Student: The target is a Trm112 family protein from Actinomycetes, with this sequence: MVVGLDPQLMEILACPCPQHGKLSSGTAANPEADALTCATCGRSFPVVDGIPVLLLTEALPGTGPEPDQVDGGPGRRREPGSG

The starting nanobody, numbered sequentially along its chain, is: EVQLLESGGGLVQAGDSLRLSCAASGRIDSNYLMGWFRQAPGKEREFVAAILWGGGSTYYADSVKGRFTISRDNAKNTVYLQMNSLKPEDTAIYYCAALRLERYPSGRYSIPGAYWGQGTQVTVSS

Predicted structure:
């Protein structure tokens, strides 16, 4: 069962990733999963006893950014918008 | 470490009111979301109501809006749940929870940890 948090409560939560992205219920593969997924980094976090476990170390295996998909840093050869 | 002790549960009839209390021991500061969850037999634990300790904002599950009110007393380190117009479907073990928040510059939070009470039984007979 997906966590039934108040939508307004969901708005005050953020992913622990560097972008602090918004969270939505479920995973990309399963909207009914007991998890929350970051709209920015793609990490999914389990829900335990109705409470999301929002720690990077607890992200579900196989979720989150692929190695070259996490941009940033002053030494990059790409700017925003370059693919 | 935070320890939580719920009280105020009992057996009541449909339409009655009941007030639950949750006394916290240990450090509670403005970075906590205090809340009530409930678990009926054979069901998963579900959110009921929550209050931000630091700002006093309140949140409610749709099923209890208009009937339940969460409040706090900072001096007593205590959270209350006033339950009015109780229905048989409100029957459950009610748990107090203290959700530790980590605040980001955006003003939003992650939840690195939570503490739970042992629960108090509320039974509503028809």
């Amino acid at each position: 069962m997906v966590v039934g948090l108040d939508p307004q409560l969901m708005e005050i939560l953020a992913c622990p990733c560097p972008q602090h992205g918004k969270l939505s219920s479920g995973t990309a593969a399963n909207p009914e999963a007991d998890a929350l997924t970051c709209a920015t980094c793609g990490r999914s976090f389990p829900v335990v006893d109705g409470i999301p476990v929002l720690l990077l170390t607890e992200a579900l295996p196989g979720t989150g950014p692929e190695p070259d998909q996490v941009d940033g840093g002053p030494g990059r050869r790409r700017e925003p918008g370059s693919g | 470490e935070v320890q939580l002790l719920e009280s105020g549960g009992g057996l009541v009839q449909a339409g009655d009111s009941l007030r639950l209390s949750c006394a916290a021991s240990g450090r509670i500061d403005s970075n906590y979301l205090m809340g009530w969850f409930r678990q009926a037999p054979g069901k998963e634990r579900e959110f009921v109501a929550a209050i931000l300790w630091g700002g006093g904002s309140t949140y409610y599950a749709d099923s209890v809006k208009g009937r339940f009110t969460i409040s706090r007393d900072n001096a007593k380190n205590t959270v209350y749940l006033q339950m009015n117009s109780l229905k048989p479907e409100d029957t459950a073990i009610y748990y107090c929870a203290a959700l530790r928040l980590e605040r980001y510059p955006s003003g939003r939070y992650s939840i690195p940890g939570a503490y739970w009470g042992q629960g108090t039984q509320v039974t509503v007979s028809s």

Tutor: All structures and outcomes here are computed predictions, with no experiment to confirm them.

Student: Does p.Arg100Leu/p.Arg108Tyr make this a better binder?

Tutor: No, a worse one, by prediction. In the binder's CDR3, Arg100 has no steady contact, but Arg108 lies against target Ile12, Leu13 and Ala14 and hydrogen-bonds to the backbone of Leu13 and His20. The variant has no reliable pose, so the cause is unclear. The starting sequence remains the working design.

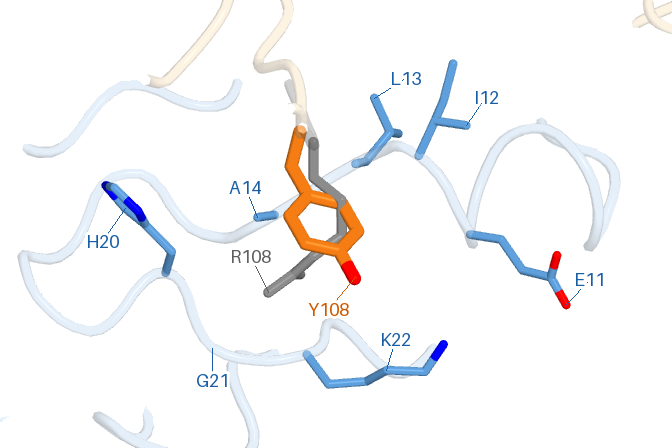
The p.Arg108Tyr swap near target Ile12, Leu13, Ala14 and His20, with the old side chain gray, the new one orange and target residues blue. Dashes in these pictures mark polar contacts in a single prediction; the description keeps to bonds found in a majority of the models.

Student: How would you characterise p.Leu99Arg/p.Arg108Glu?

Tutor: Severely impaired predicted binding, with no dependable pose. CDR3's Leu99 rests on target Ile51, probably a poor place for a charge, and glutamate cannot donate Arg108's hydrogen bonds.

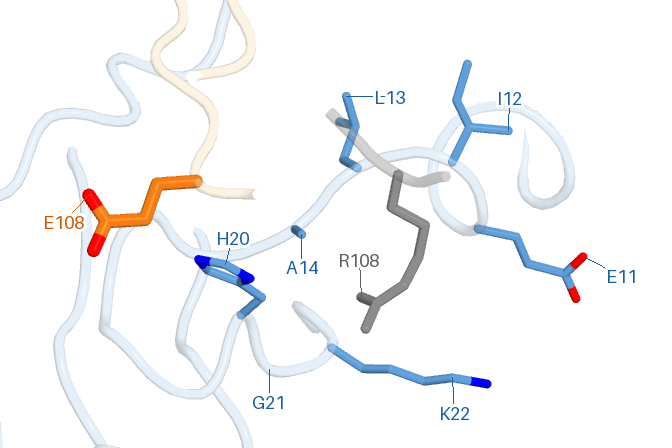
The p.Arg108Glu swap, laid onto the earlier pose, near target Ile12, Leu13, Ala14 and His20.

Student: Is binding gained or reduced with p.Tyr104Phe/p.Ser110Trp?

Tutor: Reduced, in the model. In CDR3, Phe104 adds target Cys15 and Pro16 to tyrosine's Ala14 and His20, while Trp110 adds Pro16 and Leu55 to serine's Leu54. But binder Arg108 loses its hold on Leu13, so the extra bulk may displace the loop.

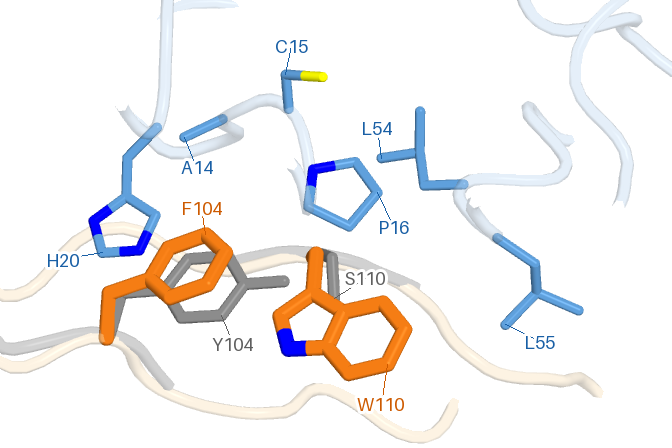
The p.Tyr104Phe/p.Ser110Trp swaps beside target Ala14, Pro16, His20, Leu54 and Leu55.

Student: Would you estimate that p.Leu52Arg/p.Tyr59Asp/p.Leu99Trp improves, impairs or maintains binding?

Tutor: It likely impairs it badly, and placement becomes uncertain. In CDR2, Leu52 touches target Ile12, and Tyr59 covers Asp6, Gln8, Leu9 and Ile12. Charges probably suit this partly greasy helix poorly, especially aspartate near Asp6, and Trp99 may crowd target Ile51.

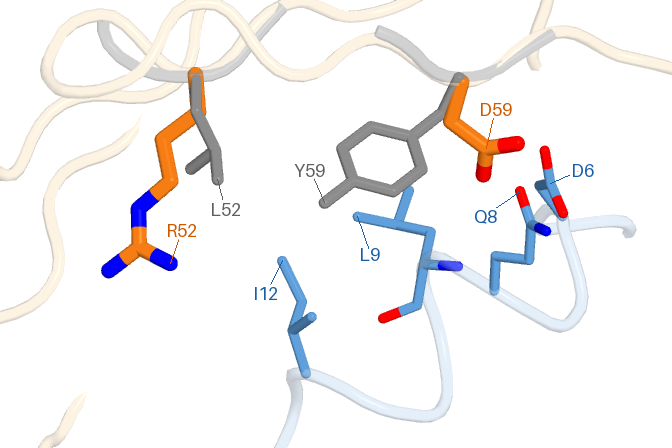
The p.Leu52Arg/p.Tyr59Asp swaps, laid onto the earlier pose, near target Asp6, Gln8, Leu9 and Ile12.

Student: What's the likely effect of p.Leu52Tyr/p.Leu99Val?

Tutor: Likely a large loss in binding, without a trustworthy pose. Tyrosine may be too big where leucine meets target Ile12, or valine too short to cover target Ile51.

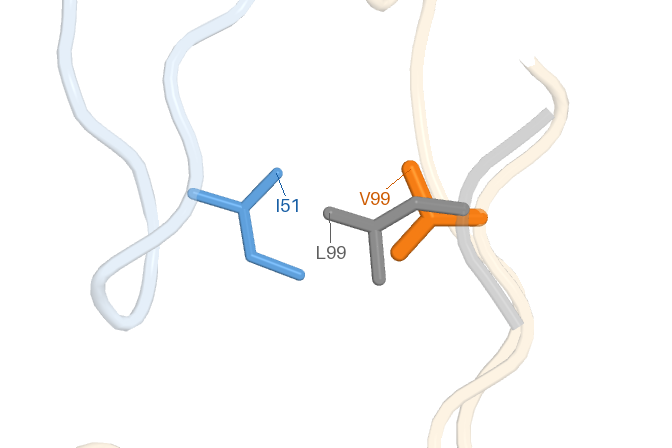
The p.Leu99Val swap beside target Ile51.

Student: Give me a call on p.Leu99Ile/p.Pro112Thr: keep, cut or indifferent?

Tutor: Keep; predicted binding improves. Ile99 retains target Ile51, which binder Ile111 now also reaches. In CDR3, Thr112 settles against target Leu55, which proline only grazes. Closer nonpolar packing may explain the gain, and both swaps enter the working design.

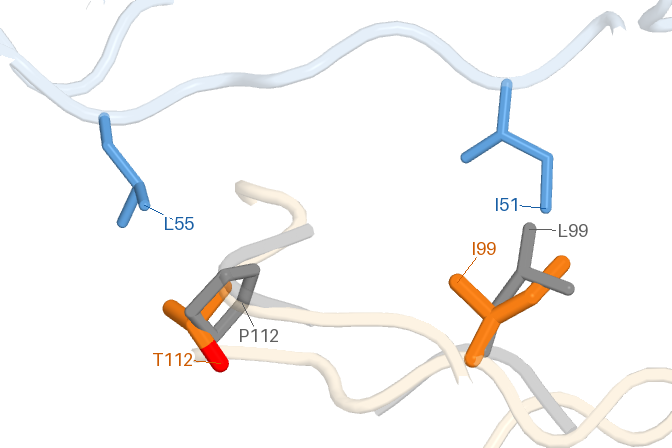
The p.Leu99Ile/p.Pro112Thr swaps beside target Ile51 and Leu55.

Student: Does p.Tyr104Leu/p.Arg108Tyr/p.Ser110Ala make it a better binder?

Tutor: Yes, the model says it does. Leu104 keeps target Ala14 and His20, and Tyr108 trades arginine's hydrogen bonds for packing along Glu11 to Ala14. Ala110 sits against Leu54, which serine now only brushes. Binder Pro105 gains His20, though Ile111 loses Ile51 and Leu54. All three swaps carry forward. Tyr108 also appears in the first variant, so its neighbours may matter.

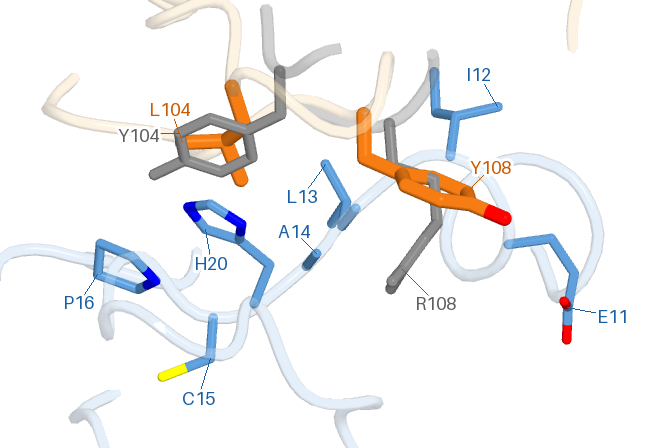
The p.Tyr104Leu/p.Arg108Tyr swaps beside target Glu11 to Pro16 and His20.

Student: How would you characterise p.Leu104Tyr/p.Tyr108Arg/p.Ala114Ser?

Tutor: Strongly impaired binding, as modelled. Tyr104 matches leucine's contacts and Arg108 recovers its hydrogen bonds, but CDR3's Ser114 scarcely reaches target Ile51, where alanine packs. Binder Phe37 loses target Leu5 and Pro105 loses His20, although Ile111 regains Ile51. The hydrogen bonds apparently cannot offset the lost packing.

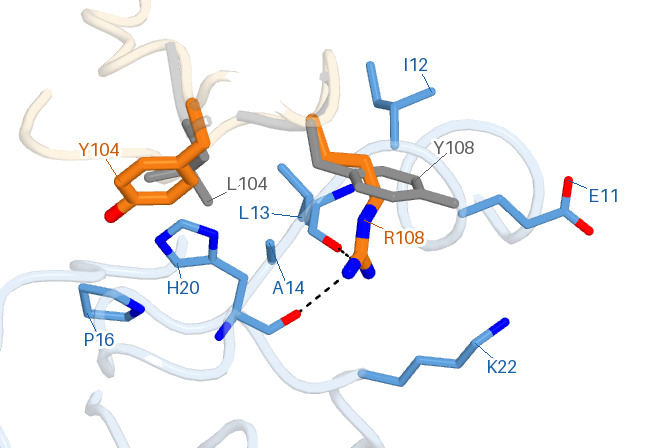
The p.Leu104Tyr/p.Tyr108Arg swaps beside target Glu11 to Ala14 and His20.

Student: Is binding gained or reduced with p.Ile99Phe/p.Ala110Gly?

Tutor: Greatly reduced, by prediction, with no convincing pose. Phenylalanine may crowd target Ile51, while glycine removes the methyl group facing target Leu54 and could loosen the loop.

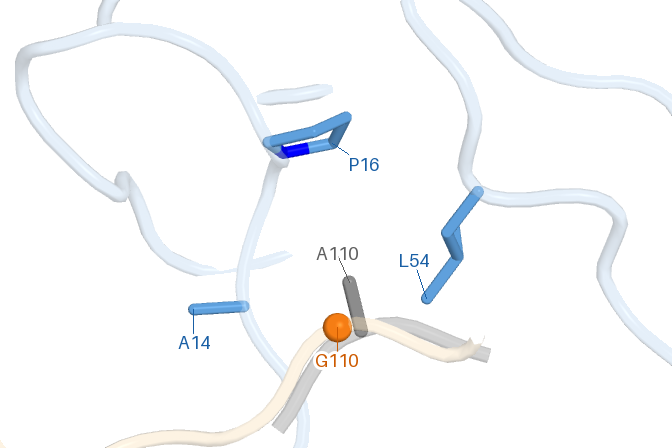
The p.Ala110Gly swap near target Ala14, Pro16 and Leu54.

Student: What's your estimate for p.Leu104Tyr/p.Pro105Leu?

Tutor: It likely impairs binding sharply. Tyr104 keeps target Ala14 and His20, but Leu105 drops proline's contact with His20. Binder Glu44 also comes near target Asp34, which may add repulsion. These small shifts don't fully explain the size of the loss.

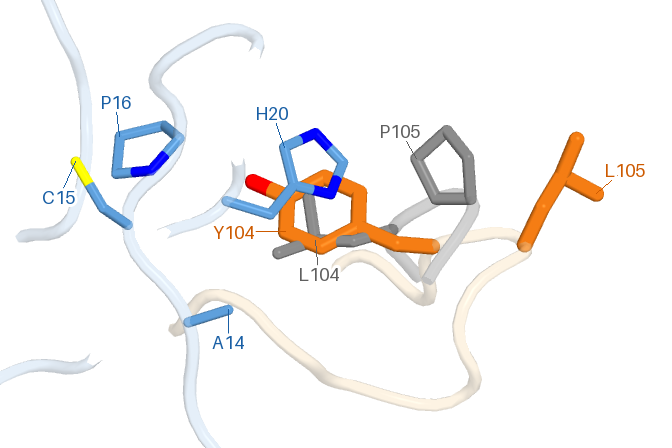
The p.Leu104Tyr/p.Pro105Leu swaps near target Ala14, Cys15, Pro16 and His20.

Student: What's the likely effect of p.Tyr59His/p.Tyr109Thr?

Tutor: Likely a steep loss in binding, with the pose unresolved. Tyr59 lies on target Gln8 and Leu9, while CDR3's Tyr109 touches Ile12 and pairs backbone to backbone with Ile12 and Ala14. Both replacements are smaller and may cover the helix less well.

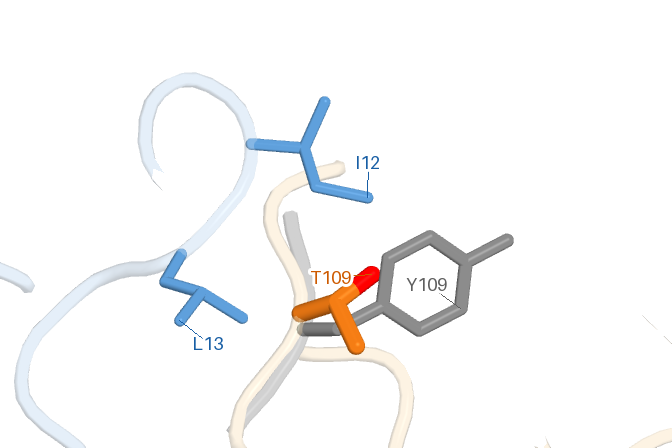
The p.Tyr109Thr swap beside target Ile12 and Leu13.

Student: Keep, cut or indifferent on p.Tyr59Trp/p.Pro105Gly?

Tutor: Keep; computed binding improves. Trp59 holds target Gln8 and Leu9 and extends to Ile12, plausibly through its broader ring. Gly105 gives up His20 and binder Tyr108 loses Glu11, but Leu104 gains Pro16 and Ile111 regains Ile51, perhaps because the loop can relax. Both swaps join the working design.

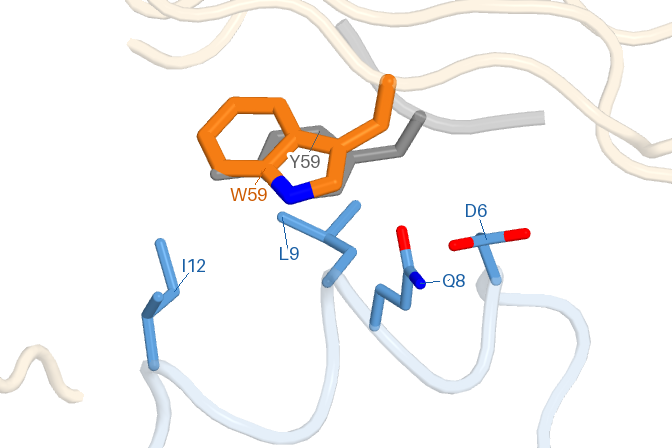
The p.Tyr59Trp swap beside target Asp6, Gln8, Leu9 and Ile12.

Student: Does p.Leu33Asn/p.Gly107Glu/p.Tyr108Asn make it a better binder?

Tutor: No, it's predicted to be far worse, and cannot be placed reliably. CDR1's Leu33 meets target Leu9, CDR3's Gly107 skims Ile12, and Tyr108 covers Ile12 and Ala14. Polar replacements probably match these nonpolar partners poorly.

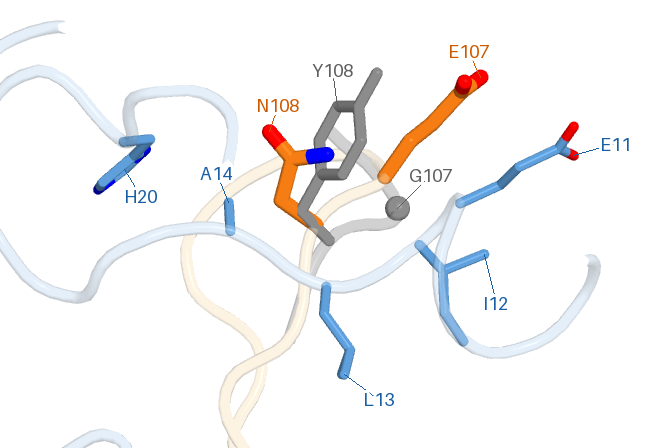
The p.Gly107Glu/p.Tyr108Asn swaps near target Glu11, Ile12, Leu13 and Ala14.

Student: How would you characterise p.Leu104Phe/p.Tyr109Val/p.Thr112Val?

Tutor: Heavily impaired predicted binding. Phe104 adds target Cys15 to leucine's partners, Val109 preserves the backbone pairing and Ile12 contact, and Val112 still meets Leu55. The contacts don't explain this loss.

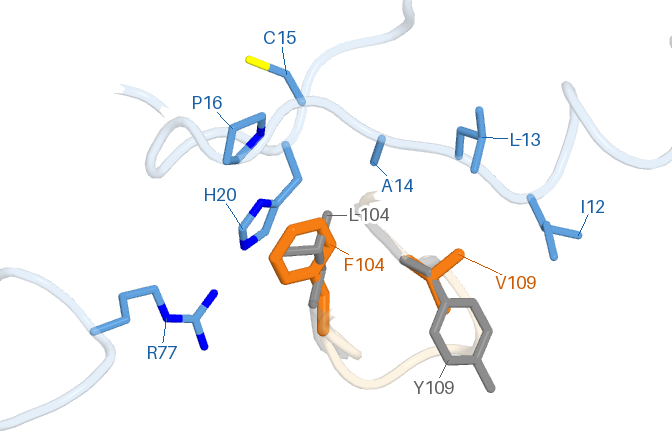
The p.Leu104Phe/p.Tyr109Val swaps beside target Ile12 to Pro16 and His20.

Student: Is binding gained or reduced with p.Ile99Asp/p.Ile111Ser?

Tutor: Much reduced in the prediction, with no settled pose. Binder Ile111 nestles among target Leu13, Ile51 and Pro52 and pairs with Leu54's backbone. Serine probably leaves that hydrophobic space underfilled, while Asp99 brings a charge to Ile51.

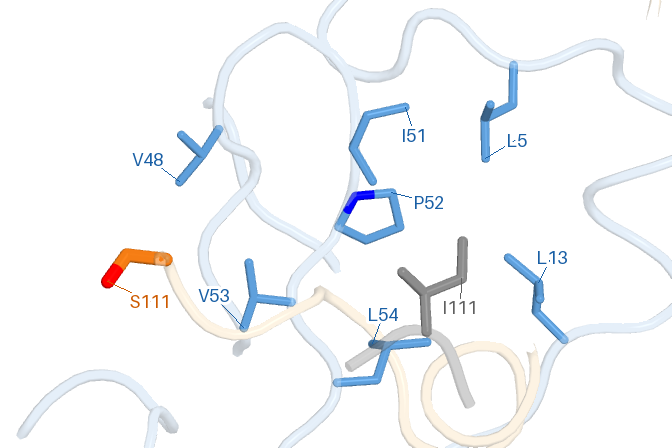
The p.Ile111Ser swap, laid onto the earlier pose, near target Leu13, Ile51, Pro52 and Leu54.

Student: What's your estimate for p.Arg100Leu/p.Thr112Tyr?

Tutor: It likely impairs binding. Neither residue at binder position 100 has a lasting contact, and Tyr112 meets target Leu55 as threonine does, so the contacts offer no explanation.

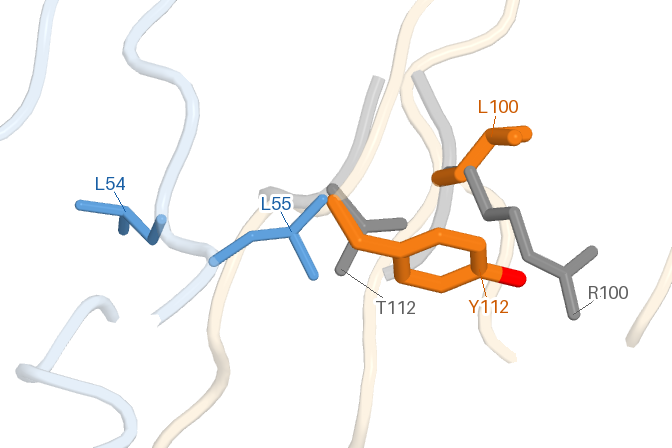
The p.Arg100Leu/p.Thr112Tyr swaps, shown with target Leu54 and Leu55.

Student: What's the likely effect of p.Gly107Ile/p.Tyr108Val?

Tutor: Likely a major loss in binding. Ile107 only grazes target Ile12 and Ala14. Val108 packs against Ile12 and Leu13 and pairs with the backbone of Ile12 and Ala14. Binder Tyr109 gains His20 and Ile111 gains Leu54, but Leu104 loses Ala14, Pro16 and His20, suggesting a costly loop shift.

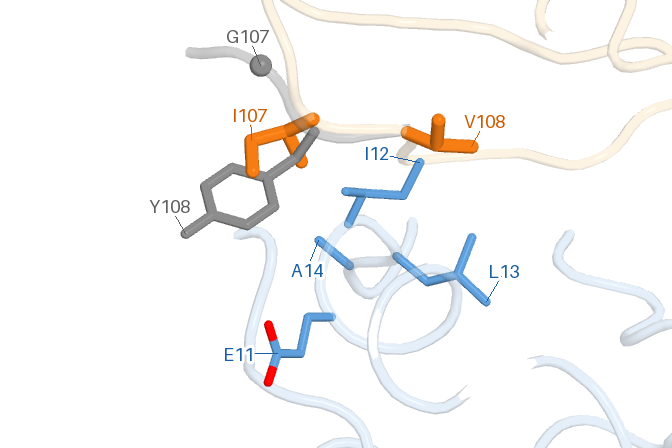
The p.Gly107Ile/p.Tyr108Val swaps beside target Glu11 to Ala14.

Student: Your call on p.Leu33Phe/p.Tyr108Arg?

Tutor: Cut; modelled binding worsens. Phe33 keeps target Leu9 and adds Ile12. Arg108 keeps Ala14 and hydrogen-bonds to His20's backbone, but gives up Ile12. That trade may be unfavourable, or the new ring may fit poorly.

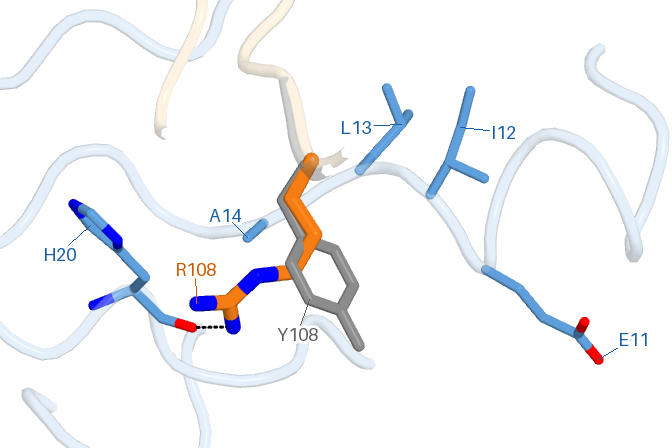
The p.Tyr108Arg swap near target Ile12, Ala14 and His20.

Student: Does p.Ile99Thr/p.Ile111Arg/p.Ala114Tyr make it a better binder?

Tutor: No, a much worse one is predicted, with no credible pose. All three original residues touch target Ile51. Polarity, charge and bulk arriving together probably disrupt that nonpolar cluster.

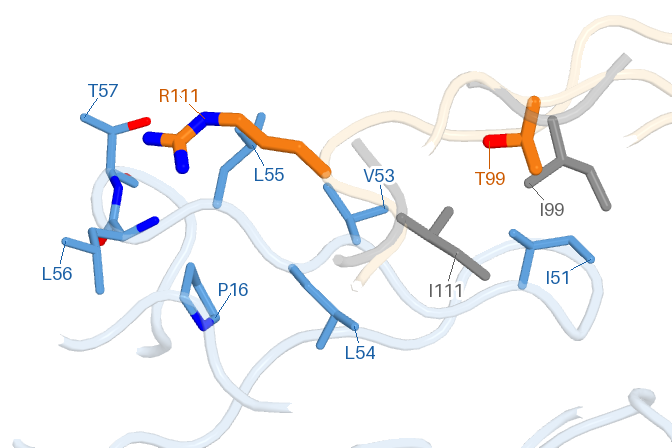
The p.Ile99Thr/p.Ile111Arg swaps, laid onto the earlier pose, near target Ile51, Val53, Leu54 and Leu55.

Student: Which design comes out best, and what does this target want?

Tutor: The best carries p.Tyr59Trp/p.Leu99Ile/p.Tyr104Leu/p.Pro105Gly/p.Arg108Tyr/p.Ser110Ala/p.Pro112Thr. It has a confident modelled interface and is predicted to bind far better than the start: EVQLLESGGGLVQAGDSLRLSCAASGRIDSNYLMGWFRQAPGKEREFVAAILWGGGSTWYADSVKGRFTISRDNAKNTVYLQMNSLKPEDTAIYYCAAIRLERLGSGYYAITGAYWGQGTQVTVSS

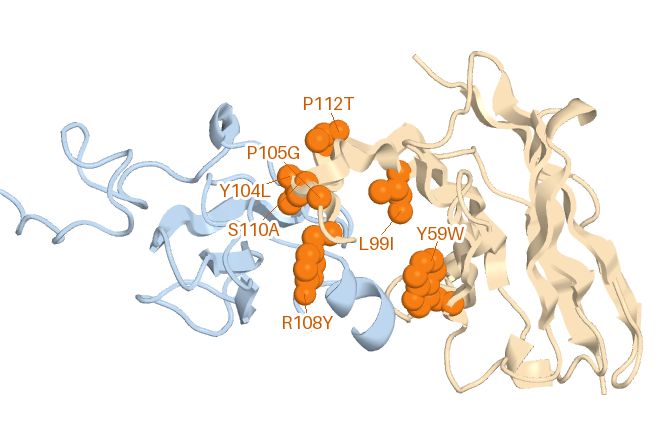
The final complex, with the target pale blue, the binder pale orange and the side chains that differ from the start as orange spheres.

Tutor: The predictions favor well-fitted nonpolar packing, though the swaps come in groups, so individual preferences are inferences. Around the target's helix, they favor a broad aromatic at binder position 59 over Gln8, Leu9 and Ile12, supported by Leu33 and framework Phe47 on Leu9. Along target Ile12 to His20, they favor binder Leu104, Tyr108 and Tyr109, with the last paired to the target's backbone and glycine at 105 and 107.

Target Ile51 is ringed by binder Ile99, Ile111, Ala114 and framework Phe37 and Trp116. Target Leu54 and Leu55 appear to suit small partners, Ala110 and Thr112, while Ile111 pairs with Leu54's backbone.

The predictions argue against charged or polar swaps facing target Leu9, Ile12 or Ile51, and against large rings at binder positions 99, 104, 110, 112 and 114. Extra contacts or hydrogen bonds alone are a poor guide, especially when neighbouring residues lose their packing.